# Designing a nanobody against a Roadblock/LAMTOR2 domain

A lone arginine, flanked by aspartates in an acidic loop, marks the binding site on this Roadblock/LAMTOR2 domain-containing protein from Acidobacteriota. All structures and binding effects here are a prediction model's plausible guesses, not measurements.

Target sequence: MFQQILDQLIERVPEALAATFNDRDGDPICSRTIQVSNEGLQLLGAYQHVVKRHLQQAVEEFDRGEVKQVAFATDQHWILMMGAKEQCTLVLVMQREGLLGRARFYMEQAIGALNDEL

Starting nanobody: EVQLVESGGGLVKPGGSLRLSCAASGFTVSGYAMAWFRQAPGKEREFVSAIYRDGKTLYARSVKGRFTISRDNAKNSLYLQMNSLRAEDTAVYYCAAKDSLTGGGWTPEKAYWGQGTLVTVSS

The two are predicted to dock like this:
């Protein structure tokens, strides 16, 4: 189930604040938050939608490939995005103190499990 | 006033079929992404299926091949044909619609939701 997969991801990444599994429009079909706020949910939706659209436009302008992973930082957070089947996307928001490599590792495992549930 | 009203739920034996309907008012379904979610007793609500403006569909693996989502723009309605029903399909089924233009979500704050219709699969 999507929820159990997101729970495991959040458990394995101690600084995680939220994880969402988004549909092809960038909207969460399943989400988990540790410190729930409307601001955190809005950040996930807004960042994923805007960043994906602009990066894909740039990649198309330079004639190569499909965006597979994106990581970027705000002054308070890391935001990690990875593609899944059916144009779905996994997004993780975490505190800046977190280990980026660990987060990416567990996100890749979660992607495998999420793809099995599509 | 926007409303989504589910119907077609009921009691059915394992292996049976049901067709759920979701009648929309206050908006035109063709402009929206629409979905079915379900919530079994004591469990969290889970994704079942979605249909997008371009007609492309998405299914959870647990229902793929057994359930078919469809939309009838003339009747302003969403449907879920459920075949080969199993005990684990017992749940309240909810219809949801999100405006594809807003970048919203399937949350109660960003999408329209129906009241649900109960499906019970039991011997």
């Amino acid at each position: 189930m999507f929820q159990q997969i997101l729970d495991q991801l959040i458990e394995r990444v101690p600084e995680a604040l939220a994880a969402t599994f988004n549909d092809r429009d960038g909207d969460p079909i399943c989400s988990r938050t540790i410190q729930v706020s409307n601001e955190g949910l809005q950040l996930l939706g807004a960042y994923q939608h805007v960043v994906k659209r602009h990066l894909q436009q740039a990649v198309e302008e330079f004639d190569r490939g499909e965006v597979k992973q994106v990581a970027f930082a705000t002054d308070q957070h890391w935001i990690l995005m990875m593609g899944a089947k059916e144009q779905c996307t996994l997004v993780l928001v975490m505190q800046r103190e977190g280990l980026l490599g660990r987060a990416r590792f567990y996100m890749e495992q979660a992607i495998g499990a999420l793809n099995d549930e599509l | 006033e926007v409303q989504l009203v589910e119907s077609g739920g009921g009691l059915v034996k394992p292996g049976g079929s049901l067709r759920l309907s979701c009648a929309a008012s206050g908006f035109t379904v063709s402009g929206y992404a629409m979905a079915w979610f379900r919530q079994a007793p004591g469990k969290e609500r889970e994704f079942v299926s979605a249909i997008y403006r371009d007609g492309k569909t998405l299914y959870a693996r647990s229902v793929k091949g057994r359930f078919t989502i469809s939309r009838d723009n003339a009747k302003n309605s969403l449907y879920l044909q459920m075949n080969s029903l199993r005990a684990e399909d017992t749940a309240v089924y909810y219809c949801a619609a999100k405006d594809s233009l807003t970048g919203g979500g399937w949350t109660p704050e960003k999408a329209y939701w129906g009241q649900g219709t109960l499906v019970t699969v039991s011997s």

Numbering runs sequentially along each chain rather than by an antibody scheme, and residues are the nanobody's unless marked as the target's.

Initially, two of the nanobody's binding loops, CDR2 and CDR3, engage the acidic loop. Tyr52 lies against it, Asp54 pairs with target Arg24, and Lys98 forms salt bridges with target Asp23, Asp25 and Asp27. Each variant builds on, and is compared with, the best design so far.

## Variant 1

Q: Characterise the effect of K98R with S100L on binding.

A: Very unfavourable: predicted binding suffers greatly. In CDR3, Lys98 pairs with three target aspartates, while Ser100 has no regular partner. The variant cannot be placed reliably, and neither substitution can be blamed alone.

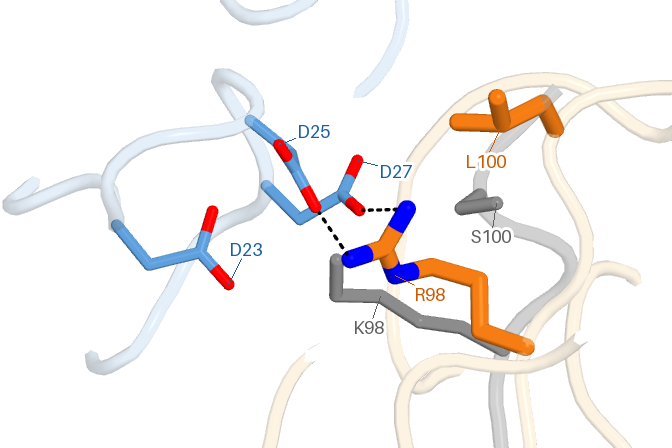
K98R and S100L near target Asp23, Asp25 and Asp27, with old side chains gray, new ones orange and target residues blue. These views use one predicted model apiece and draw its polar contacts as dashes; the text counts only contacts that most of the models share.

## Variant 2

Q: Does the G104S, W106F, T107F variant hold the target more tightly?

A: Yes, in the prediction, and all three CDR3 substitutions carry forward. Trp106's hydrogen bond to target Asp23 gives way to Phe106 brushing target Tyr47, while Ser104 and Phe107 make no lasting contact. The nanobody shifts, with Arg61 gaining a salt bridge to target Glu117 and Lys98 losing one to target Asp25. The benefit may come from this repositioning.

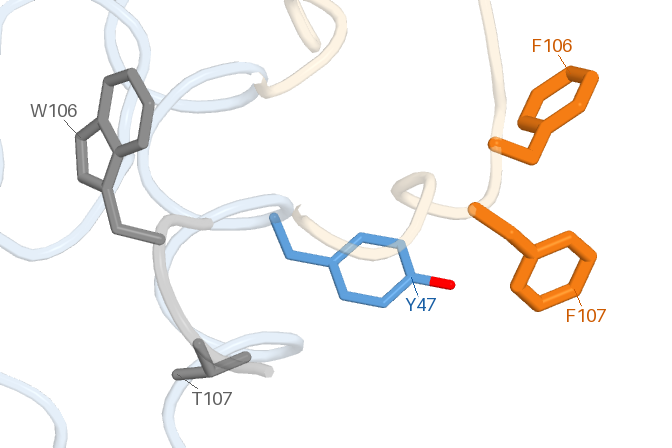
W106F and T107F near target Tyr47, with the old binder laid onto the new pose.

## Variant 3

Q: If S100L and K110D were adopted, would they be worth keeping?

A: No, predicted binding declines sharply. Ser100 grazes target Asp25, Lys110 has no consistent contact, and the variant finds no convincing fit. Both variants containing S100L fare badly, suggesting that leucine is unwelcome beside the acidic loop, though neither isolates it.

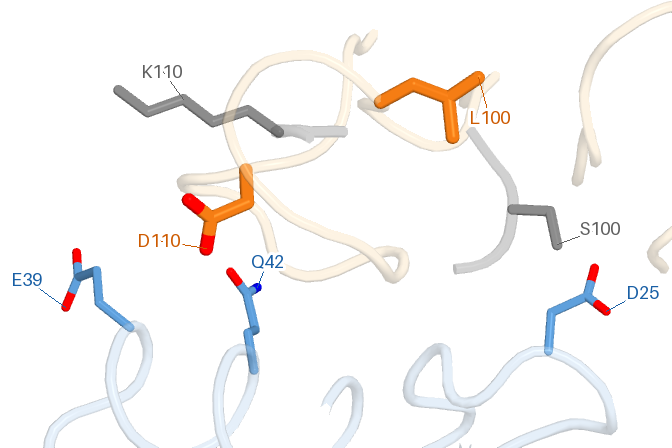
S100L and K110D laid onto the earlier pose, with target Asp25, Glu39 and Gln42.

## Variant 4

Q: Is Y59L predicted to strengthen or weaken binding?

A: It is predicted to weaken it. Tyr59 in CDR2 skims target Glu117 and Leu118, whereas leucine reaches only the latter. Yet Lys64 gains packing against target Leu118 and Lys98 regains its bridge to target Asp25, so the contacts do not readily explain the loss.

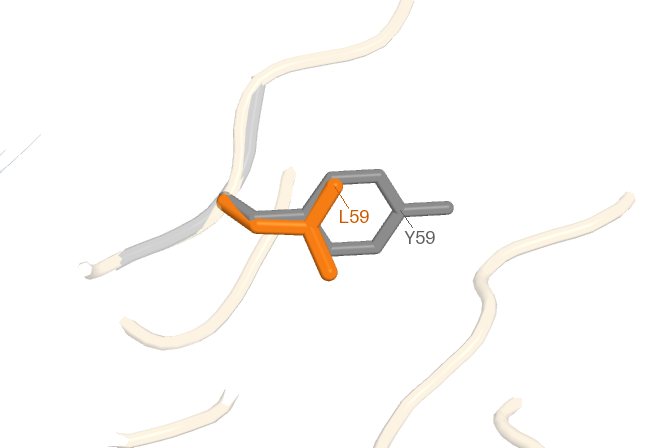
Y59L, with no target residue close enough to draw.

## Variant 5

Q: Should I worry about how D54T with T102I affects binding?

A: Yes, binding is predicted to worsen greatly. Asp54 pairs with target Arg24, and Thr102 lightly meets target His49 and Arg53. No dependable arrangement remains afterwards. Losing the charge pair is a plausible cause, but T102I may contribute.

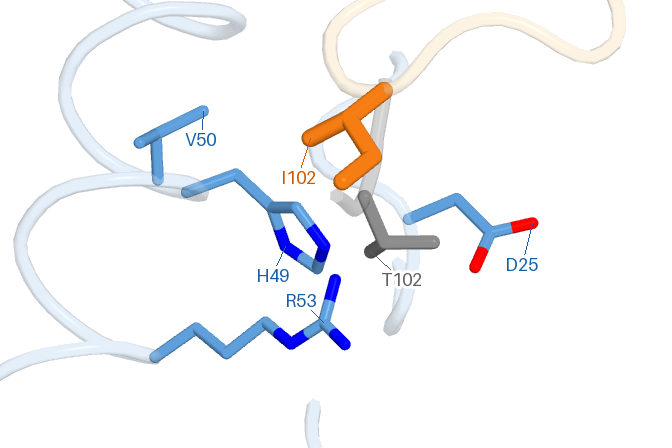
T102I laid onto the earlier pose, with target Asp25, His49, Val50 and Arg53.

## Variant 6

Q: Characterise the effect of Y52E with D54W on binding.

A: Strongly unfavourable, by prediction. Tyr52 hydrogen-bonds to target Asp23 and rests along target Asp23, Arg24 and Asp25. The variant has no trustworthy placement, perhaps because glutamate brings negative charge to an acidic loop while tryptophan removes Asp54's salt bridge.

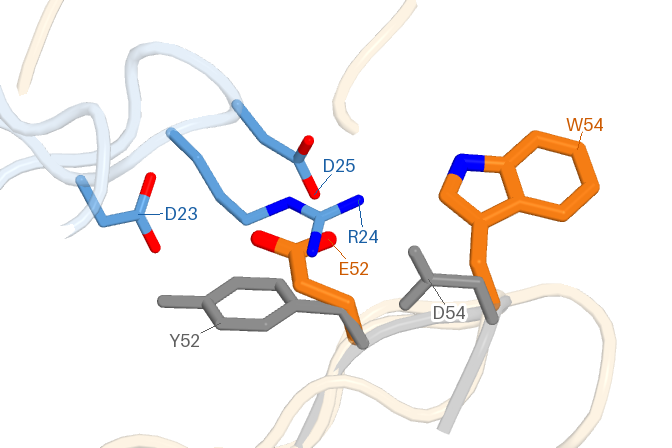
Y52E and D54W laid onto the earlier pose, with target Asp23, Arg24 and Asp25.

## Variant 7

Q: Does the T57A, K98R variant hold the target more tightly?

A: Seemingly yes: its modelled grip tightens, and both substitutions are kept. Position 57 has no stable contact either way. Lys98 only rests against target Asp27, whereas Arg98 adds a salt bridge to it and a hydrogen bond to the backbone of target Asp25. Arginine's broad guanidinium group probably suits this cluster of oxygens, although T57A may also help. This casts further suspicion on S100L in variant 1.

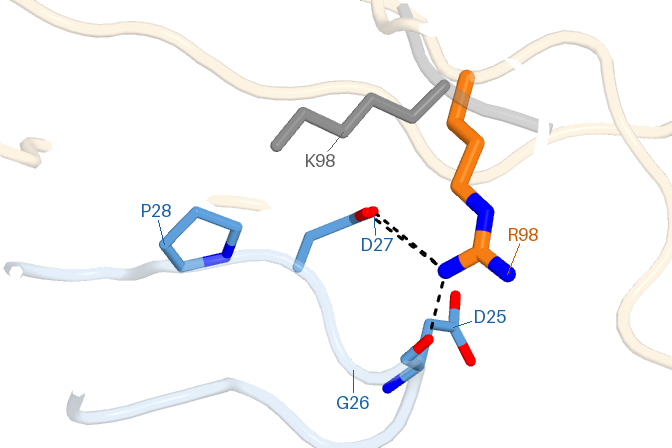
K98R with target Asp25, Gly26, Asp27 and Pro28.

## Variant 8

Q: If L58W, R98K and T102R were adopted, would they be worth keeping?

A: No, expected binding falls steeply. Leu58 in CDR2 nestles against target Glu86 and Leu118, Arg98 holds the acidic loop, and Thr102 grazes target His49. The variant's position is unresolved. Tryptophan may crowd its neighbours and lysine offers fewer hydrogen bonds, but the three effects cannot be separated.

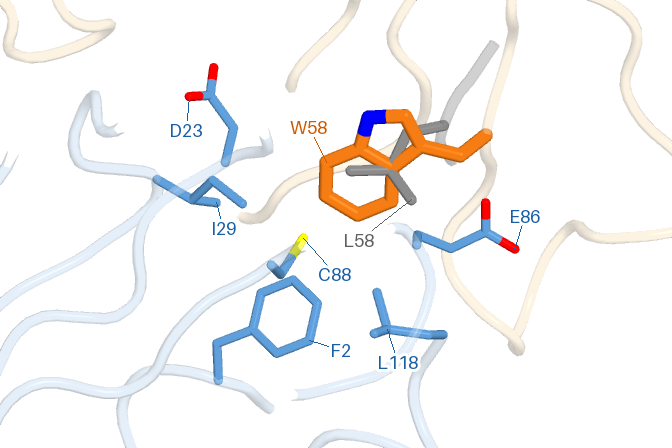
L58W with target Phe2, Asp23, Ile29, Glu86, Cys88 and Leu118.

## Variant 9

Q: Is F107D predicted to strengthen or weaken binding?

A: It is predicted to weaken it. Phe107 now brushes target Tyr47, whereas aspartate finds no partner and the nanobody shifts. An aromatic ring may help seat CDR3, though so faint a contact is thin evidence.

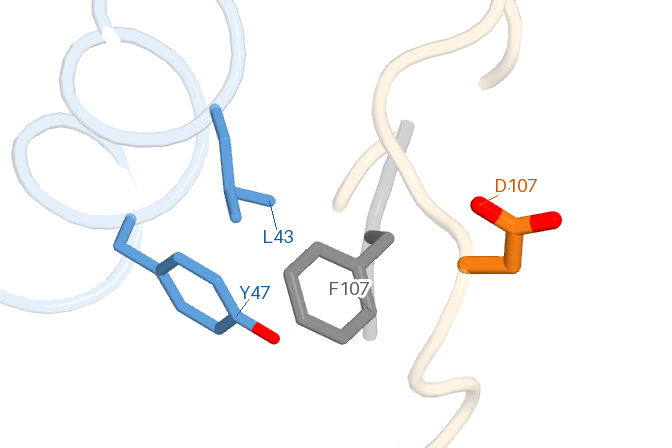
F107D with target Leu43 and Tyr47.

## Variant 10

Q: Is R98Y anything to worry about for binding?

A: Yes, predicted binding is far worse. Arg98 bonds to target Asp25 and Asp27, and with tyrosine no clear binding arrangement emerges. This single substitution suggests that a neutral ring cannot replace a flexible, positive side chain here.

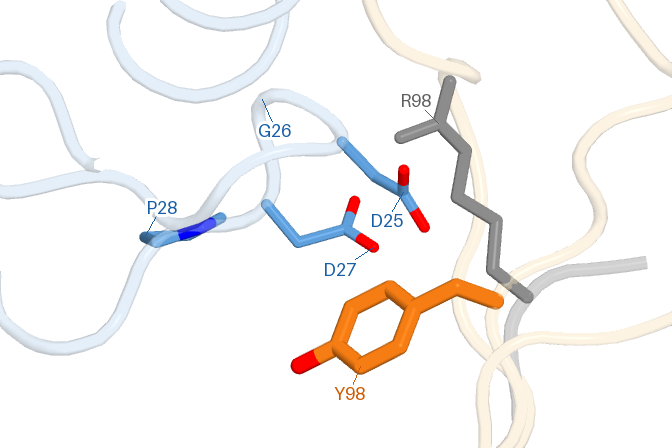
R98Y laid onto the earlier pose, with target Asp25, Gly26, Asp27 and Pro28.

## Variant 11

Q: Characterise the effect of L58I with R98M on binding.

A: Very unfavourable: computed binding drops heavily, leaving the new contacts uncertain. Methionine is long but cannot form Arg98's salt bridge to target Asp27. Isoleucine branches nearer the backbone and may also disturb Leu58's fit against target Glu86 and Leu118.

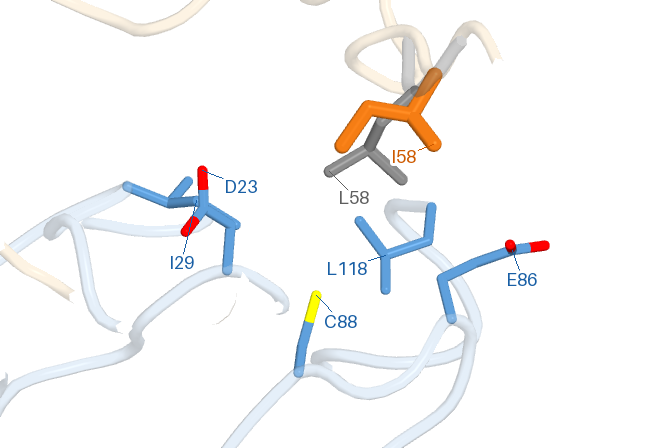
L58I laid onto the earlier pose, with target Asp23, Ile29, Glu86, Cys88 and Leu118.

## Variant 12

Q: Does the Y52K variant hold the target more tightly?

A: Seemingly not; its predicted grip loosens drastically. Lysine might look suited to an acidic loop, yet it yields no credible complex. Tyr52's ring packing and hydrogen bond to target Asp23 probably matter more than added charge, and target Arg24 may repel lysine.

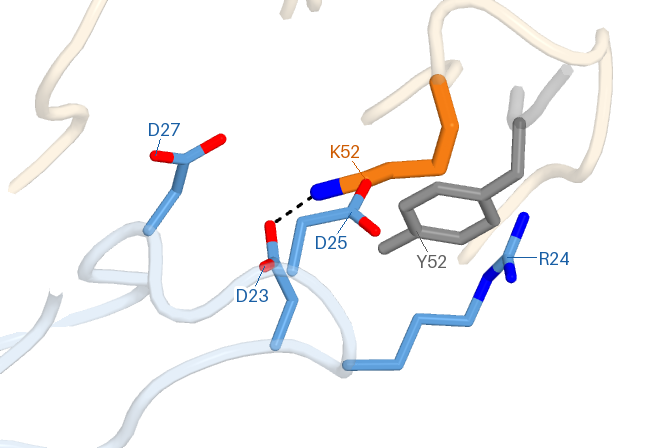
Y52K with target Asp23, Arg24, Asp25 and Asp27.

## Variant 13

Q: If S104T were adopted, would it be worth keeping?

A: No, modelled binding declines. Ser104 now skims target Val50, Arg53 and His54, while threonine keeps no regular contact. Branching may constrain CDR3, but these slight contacts explain little.

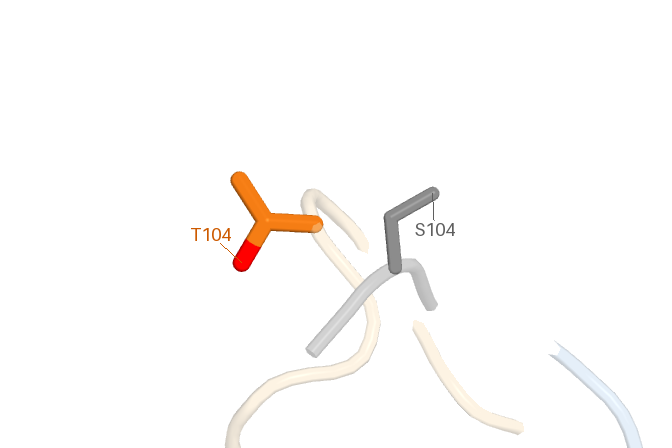
S104T, with the old binder laid onto the new pose and no target residue near enough to draw.

## Variant 14

Q: Is T102S with F107Y predicted to strengthen or weaken binding?

A: Neither; predicted binding stays about the same, and the pair is not kept. Thr102 and Phe107 have only glancing contacts with target His49 and Tyr47 respectively, which their replacements lose. Retaining a small hydroxyl side chain and an aromatic ring may suffice.

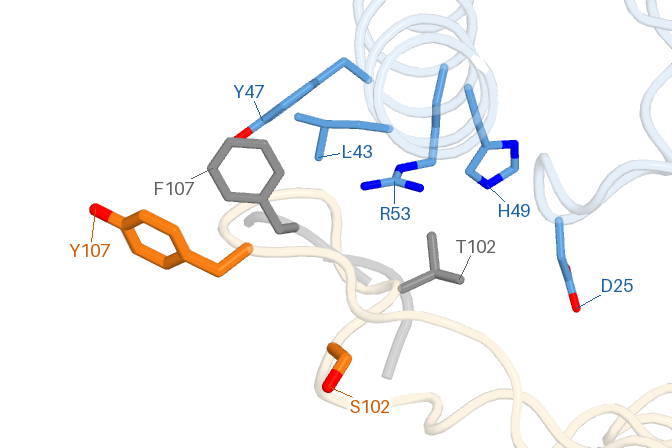
F107Y and T102S with target Asp25, Leu43, Tyr47, His49 and Arg53.

## Variant 15

Q: Should I worry about how R98K with S104Y affects binding?

A: Yes, binding is predicted to worsen. Lys98 still lies against target Asp27 but lacks arginine's salt bridge and hydrogen bond. Tyr104 trades serine's light contacts for packing against target Gly45. The lost bonds may outweigh that packing, though tyrosine could itself be costly.

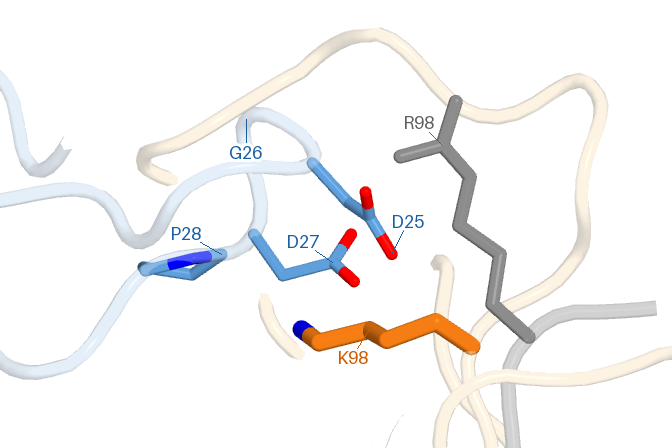
R98K with target Asp25, Gly26, Asp27 and Pro28.

## Variant 16

Q: Characterise the effect of A33G on binding.

A: Very favourable: predicted binding improves greatly, and A33G carries forward. Ala33 in CDR1 grazes target Asp25, while glycine grazes target Asp27. The nanobody shifts, Tyr52 swaps its hydrogen bond from target Asp23 to the backbone of target Arg24, and Leu58 gains packing against target Ile29 and Cys88. Removing a methyl group may let CDR2 settle more snugly.

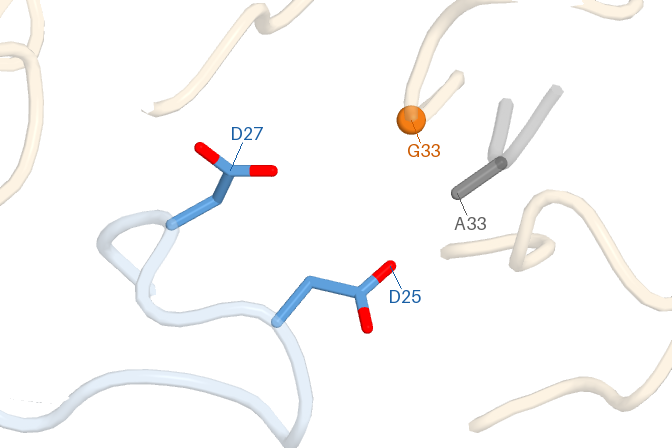
A33G with target Asp25 and Asp27.

## Variant 17

Q: Does the L58R variant hold the target more tightly?

A: Seemingly not; its computed grip is far looser. Leu58 sits among target Ile29, Glu86, Cys88 and Leu118, and arginine leaves no reliable fit. Despite the glutamate, this mostly nonpolar patch probably disfavours a long, charged side chain.

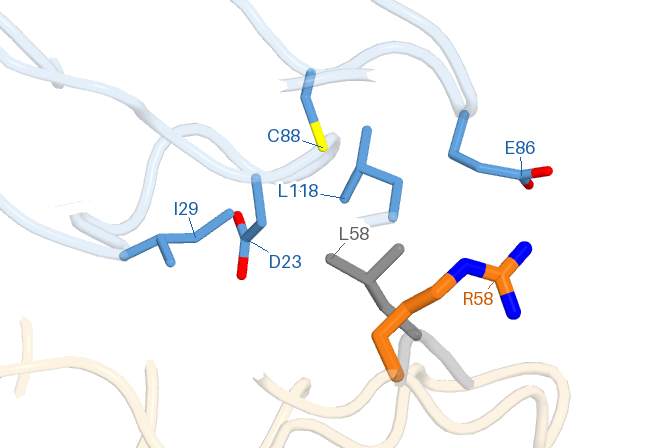
L58R with target Asp23, Ile29, Glu86, Cys88 and Leu118.

## What this target wants

The best design overall is variant 16, which carries A33G, T57A, K98R, G104S, W106F and T107F and is predicted to bind far better than the start.

Final sequence: EVQLVESGGGLVKPGGSLRLSCAASGFTVSGYGMAWFRQAPGKEREFVSAIYRDGKALYARSVKGRFTISRDNAKNSLYLQMNSLRAEDTAVYYCAARDSLTGSGFFPEKAYWGQGTLVTVSS

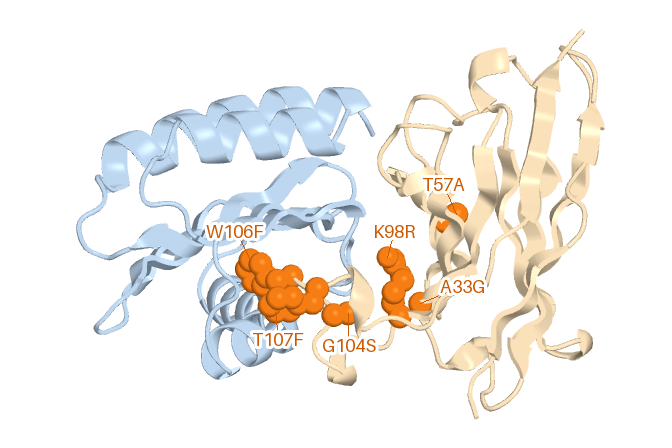
The final complex, with the target pale blue, the binder pale orange and side chains that differ from the start as orange spheres.

At the acidic loop, the predictions favour arginine at 98, tyrosine at 52 and aspartate at 54. In the final model, Arg98 forms a salt bridge with target Asp23 and a hydrogen bond to the backbone of target Pro28. Tyr52 covers the loop, Asp54 pairs with target Arg24, and the binder's Arg53 pairs with target Asp25. Glycine at 33 appears to leave room for this fit.

Nonpolar packing supplies much of the rest. Leu58 fits the patch around target Ile29 and Cys88. Phe106 ends up against target Leu41, Leu44, Val91 and Val93, Phe107 meets target Leu41 and Gln42, and nearby Ser104 hydrogen-bonds to target Asp27.

The predictions argue against a neutral residue at 98, charge at 52, arginine at 58, aspartate at 107, leucine at 59 and threonine at 104. Leucine at 100 and tryptophan at 58 also look risky, though both appear only alongside other substitutions.